# Minibinder substitutions against a Streptomyces STAS domain

The target is a STAS domain-containing protein from Streptomyces.

Target sequence: MLADMYVHTPAVVTHAVEDEVFVVRVSGSLDHDSAPLLEEACALAKDSGAPRTVIDLSLADFADSTVLHVLLAAQRDHHRQDRKLIVAGPFHEVVRRLFEVTGTAGYFTLADNVPRALEG

Starting binder sequence: MKIDKEFYRYARYLMERNSKKIADRIEALVIIYDIFYVQGFQDEELLERMLSNNGVTKEELEKIMKKIEKGYKKWLKSR

A model of the two together, with the target as the first chain:
Amino acid sequence: MLADMYVHTPAVVTHAVEDEVFVVRVSGSLDHDSAPLLEEACALAKDSGAPRTVIDLSLADFADSTVLHVLLAAQRDHHRQDRKLIVAGPFHEVVRRLFEVTGTAGYFTLADNVPRALEG
Amino acid sequence: MKIDKEFYRYARYLMERNSKKIADRIEALVIIYDIFYVQGFQDEELLERMLSNNGVTKEELEKIMKKIEKGYKKWLKSR
């Protein structure tokens, strides 16, 4: 995450409603320039009225402090609105380390994968 | 202070020259500072919890980051 010399693949963020859950799917490298894509998806989740949002990070191969900031803000917004945010893996090592180094894993609801996140 | 790509290169430089334990702490504190002081995420309770998990106070974080910034400025001049 502090390895700014790595080549970054362009981030893609998509969303869909699946079984009344707003599912956000992320692939590629999320950084300062692409974090707004995730912010927009979270705003659309809010506008949808869905009681649960799943953010699928299983195809994200990079994330930095800007991405953690977006996730923290999204968690706070969901909590304030009695909506549930679930962050789904499996997590790439760089993403997992972001949670571990900062001690933020307990702040989020984490699921091993999207099927597990949808069951909750 | 600005925490951009070049600053992160300096942070990595520091991490590589320290034990794993100290390097992990440097990484965590730079991230915490970036989120709460640079990007301005407003959640005092979370900030205190993350700092406590890393064994530092807000005052210690600020002192540490000031020292890192001072070293960063010297490093930029030496390049």

Every structure and change in binding described here is predicted, not measured.

## Binder helices 1 and 2

Problem: In the starting design, the first parent, binder K20 lies near the similarly charged target R97. Is K to V at position 20 affinity-enhancing, affinity-reducing or neutral?

Solution: Neutral, by prediction, so the parent stays. V20 makes no lasting contact with the target, and the repulsion it removes probably costs little.

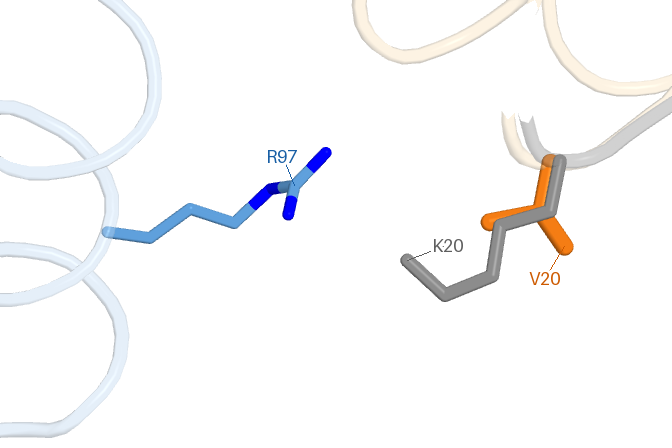
K to V at position 20 near target R97, with the old side chain gray, the new one orange and the target blue. The close-ups each come from a single predicted structure, whose polar contacts are dashed; a bond that most other predictions lack is treated as absent in the text.

Problem: Binder Y8, in helix 1, rests against target L2 and hydrogen-bonds to target S65. In which direction does Y to K at position 8 push binding?

Solution: Predicted binding moves upward, and this variant becomes the parent. K8 forms a salt bridge with target D64, a charge pairing that likely outweighs the lost ring contact. Elsewhere, binder N54 gains a hydrogen bond to the backbone of target V101, while binder E27 loses its packing against V101.

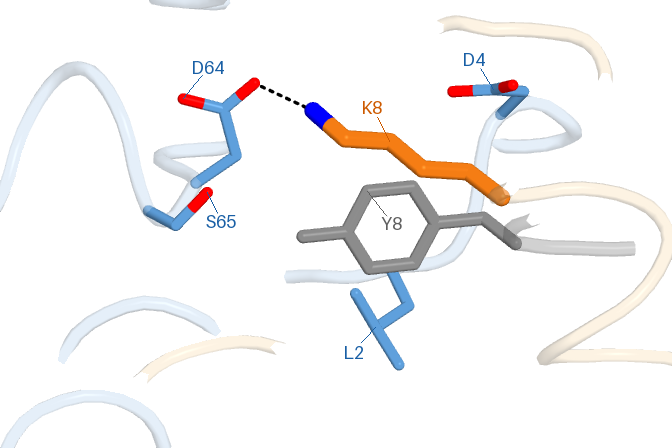
Y to K at position 8, with target L2, D4, D64 and S65.

Problem: Binder E27, in helix 2, forms a salt bridge with target R97. Does E to I at position 27 compromise recognition?

Solution: No, modelled recognition is about the same, and the parent stays. I27 only grazes target M1 and V101, while binder N53 gains contact with target G103. The salt bridge appears dispensable.

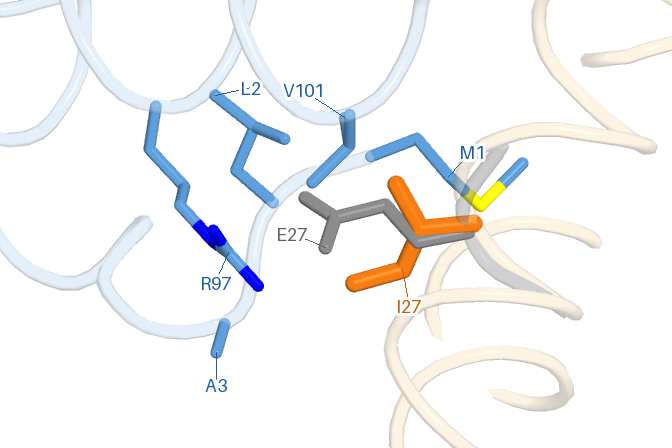
E to I at position 27, with target M1, L2, R97 and V101.

## Around target V101

Problem: Binder N53, in helix 3, hydrogen-bonds to the backbone of target V101. Would you expect N to K at position 53 to destabilise the complex?

Solution: No, predicted stability holds, and the parent is unchanged. K53 lies against target G103, which may offset the loss of the bonds from binder N53 and N54 to target V101.

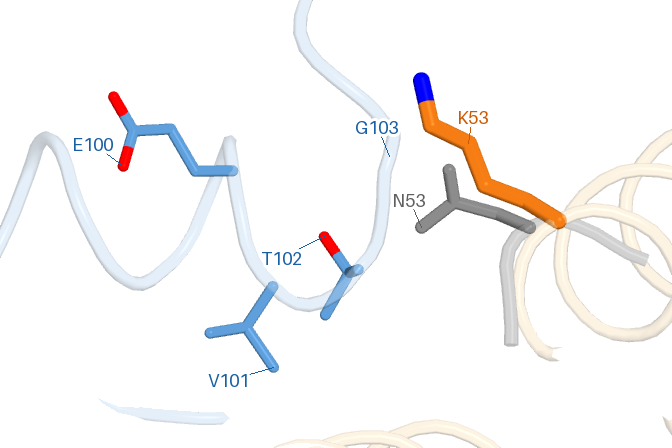
N to K at position 53, with target E100 through G103.

Problem: Binder A28, in helix 2, sits against target V101. Is A to Y at position 28 best categorised as affinity-enhancing, affinity-reducing or affinity-neutral?

Solution: Affinity-reducing in the model, so A28 stays. Y28 touches target V101 and T102, but binder N54 loses its backbone bond and binder K5 loses a salt bridge to target D33. The bulky ring may shift the binder in a spot better sized for a methyl group.

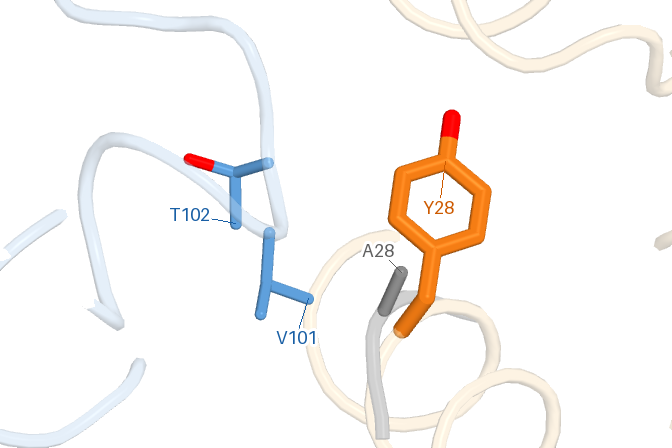
A to Y at position 28, with target V101 and T102.

## The binder loop and helix 3

Problem: Binder F41, in a loop, nestles among target H69, L72, A73 and R76. How would you classify the effect of F to V at position 41 on affinity?

Solution: It is predicted to be strongly affinity-reducing, so F41 stays. The variant cannot be placed reliably on the target, leaving its contacts unknown. Valine is probably too short to cover the helical surface that the aromatic ring spans.

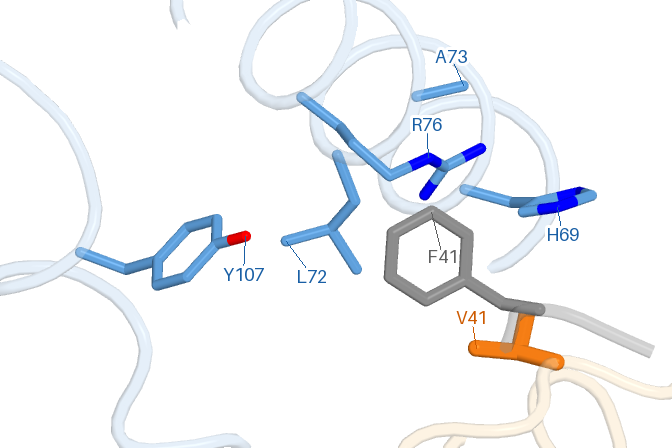
F to V at position 41, with target H69, L72, A73 and R76.

Problem: Binder R49, in helix 3, just brushes target Y107. Which way does R to M at position 49 push binding?

Solution: Downward, by prediction, so R49 stays. M49 lightly touches target G103 and Y107. Binder E27 regains contact with target V101, but binder K5 and N54 lose their polar links. The local contacts do not explain the decline, which may be indirect.

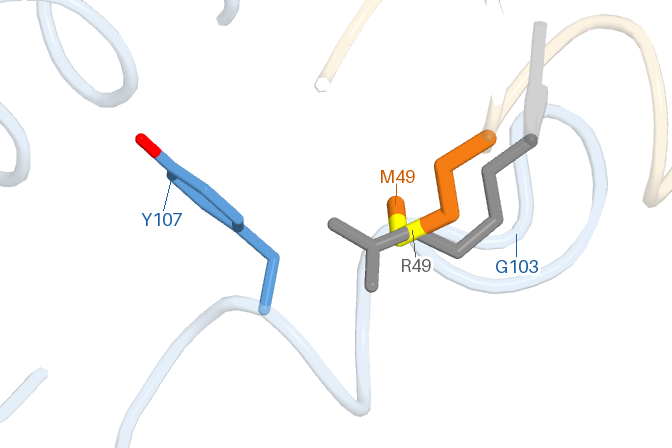
R to M at position 49, with target G103 and Y107.

## The target helix beginning at S65

Problem: Binder D34, in helix 2, presses against target S65 and hydrogen-bonds to it. Does D to N at position 34 compromise recognition?

Solution: Yes, predicted recognition is severely compromised, and D34 stays. N34 keeps the hydrogen bond but loses the packing, while binder N53 gains contact with target G103. The missing charge may matter, since the start of a helix generally suits a nearby carboxylate.

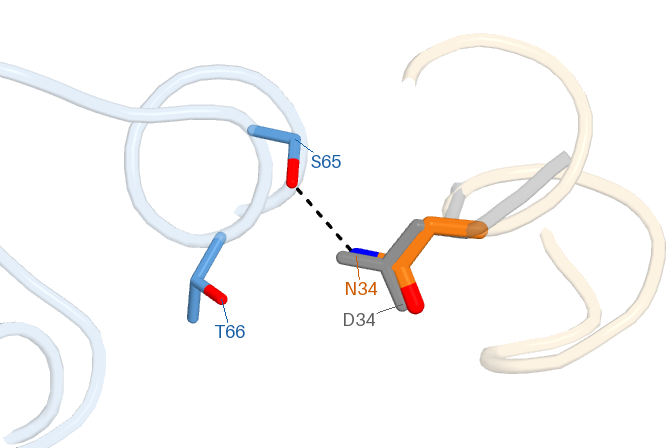
D to N at position 34, with target S65 and T66.

Problem: The parent still holds target S65 through binder D34. Would you expect D to K at position 34 to destabilise the complex?

Solution: Yes, the modelled complex is destabilised, and D34 again stays. K34 hydrogen-bonds to target S65 and T66, but binder K5 and N54 lose their links. Both replacements suggest that a hydrogen bond alone cannot stand in for aspartate. The added bond to target T66 may be why lysine does less harm than asparagine.

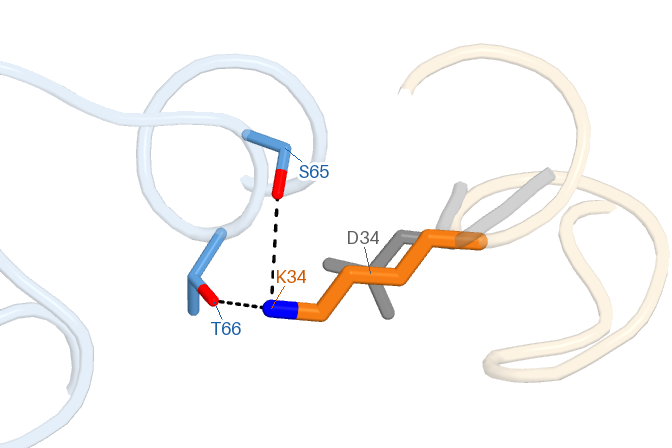
D to K at position 34, with target S65 and T66.

Problem: Binder I35, in helix 2, fits against target L68, H69 and L72. Does I to S at position 35 count as affinity-enhancing, affinity-reducing or affinity-neutral?

Solution: Sharply affinity-reducing in the prediction, so I35 stays. S35 only skims target S65, L68 and H69, and binder N54 loses its backbone bond. Small, polar serine likely leaves this largely hydrophobic patch unfilled.

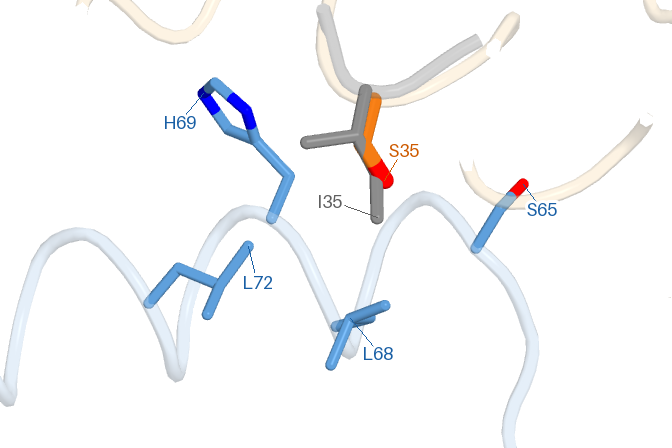
I to S at position 35, with target S65, L68, H69 and L72.

## Around target L72 and R76

Problem: Binder L46, in helix 3, contacts target L72 and Y107. How would you classify the effect of L to V at position 46 on affinity?

Solution: Neutral, as computed, so the parent stays. V46 reaches the same two residues, suggesting that a smaller hydrophobic side chain suffices. Binder N53 gains contact with target G103, while binder K5 and N54 lose their links, so those two losses need not be harmful.

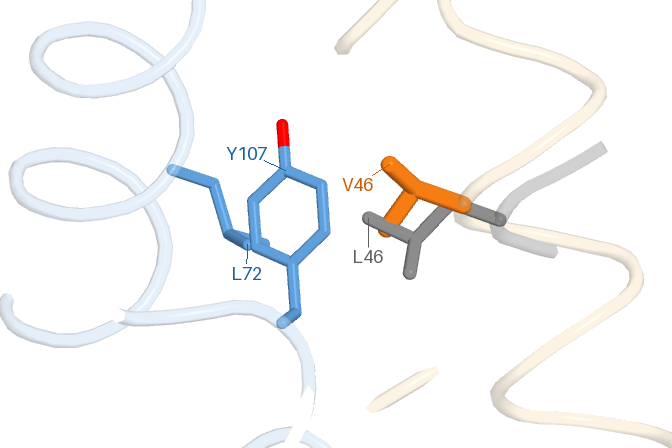
L to V at position 46, with target L72 and Y107.

Problem: Binder Q42, in the loop, hydrogen-bonds through its backbone to target R76. In which direction does Q to Y at position 42 push binding?

Solution: Nowhere; predicted binding stays put, as does the parent. Y42 makes the same backbone bond, which probably depends little on the side chain.

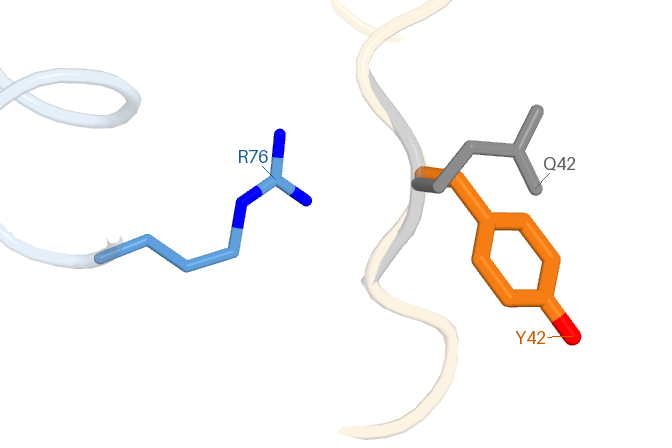
Q to Y at position 42, with target R76.

## Target R97 through G103

Problem: Binder D24, in helix 2, forms a salt bridge with target R97. Does D to Q at position 24 compromise recognition?

Solution: No, predicted recognition is essentially unaffected, and D24 stays. Q24 makes only faint contact with target R97 and V101. Binder E27 now meets V101 and binder K20 no longer lies near R97, which may compensate for the lost bridge.

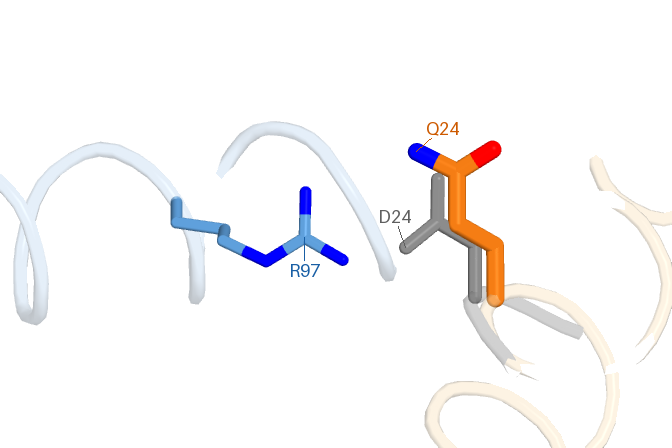
D to Q at position 24, with target R97.

Problem: Binder E27 still pairs with target R97. Would you expect E to F at position 27 to destabilise the complex?

Solution: No, computed stability is about the same, and the parent stays. F27 lies against target L2, R97, L98 and V101, and binder I31 gains contact with L98. The broader packing may simply balance the lost charge pair and the cost of fitting a ring.

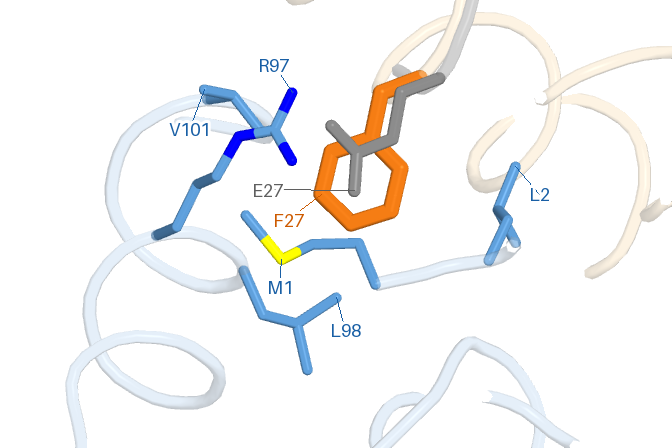
E to F at position 27, with target L2, R97, L98 and V101.

Problem: This round also starts from the salt bridge between binder E27 and target R97. How would you categorise the effect of E to L at position 27 on affinity?

Solution: Affinity-enhancing, by prediction, and this variant becomes the parent. L27 settles against target R97 and V101, binder I31 reaches target L98, and binder K20 is no longer close to R97. Leucine's shape may suit this surface better than that of isoleucine or phenylalanine, though the contacts alone do not show why.

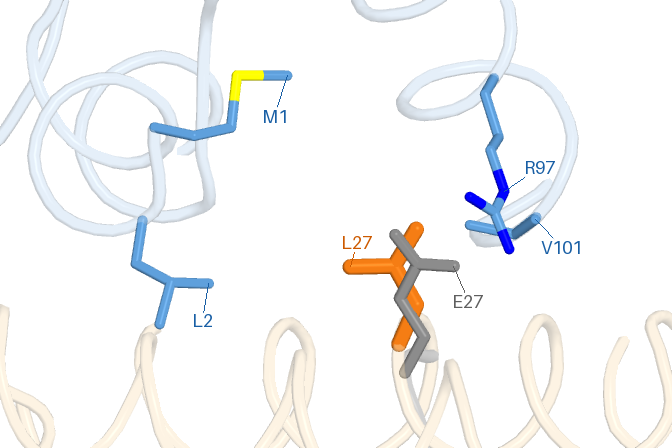
E to L at position 27, with target M1, L2, R97 and V101.

Problem: Binder R25, in helix 2, has no persistent target contact, and binder N53 hydrogen-bonds to the backbone of target V101. Taken together, are R to K at position 25 and N to H at position 53 affinity-enhancing, affinity-reducing or neutral?

Solution: The pair is predicted to be affinity-enhancing, and both substitutions are carried forward. K25 likewise makes no persistent contact. H53 hydrogen-bonds to the backbone of target E100 and rests on target T102 and G103. A ring that both bonds and packs is a plausible reason, but neither substitution is tested alone, so neither can take the credit.

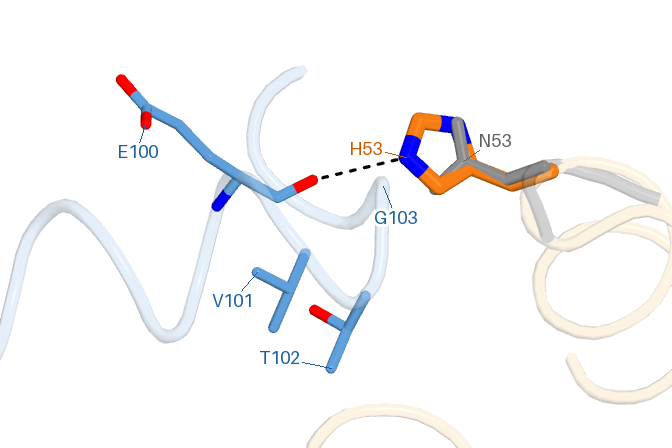
N to H at position 53, with target E100 through G103.

## The whole interface

The best design carries K8, K25, L27 and H53. It is predicted to bind far better than the starting design, and its interface is modelled with confidence.

Final binder sequence: MKIDKEFKRYARYLMERNSKKIADKILALVIIYDIFYVQGFQDEELLERMLSHNGVTKEELEKIMKKIEKGYKKWLKSR

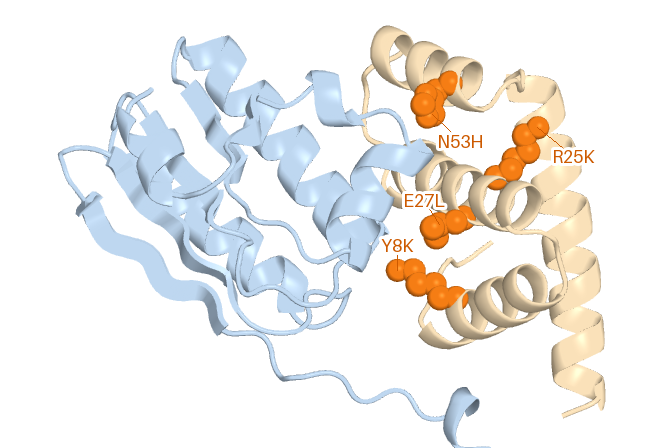
The final complex, with the target pale blue, the binder pale orange and side chains that differ from the start as orange spheres.

The predictions favor a binder anchored on the target helix from S65 to R76, with aspartate at position 34, a substantial hydrophobic side chain at 35 and an aromatic ring at 41. They also favor lysine at binder position 8, facing target D64, and leucine at 27 and a small residue at 28, both facing target V101. Histidine at binder position 53 is supported only together with lysine at 25.

Binder positions 20, 24, 42 and 46 tolerate the substitutions tried. The predictions argue against removing the carboxylate at 34, shrinking the side chains at 35 or 41, placing a bulky ring at 28, or exchanging arginine for methionine at 49.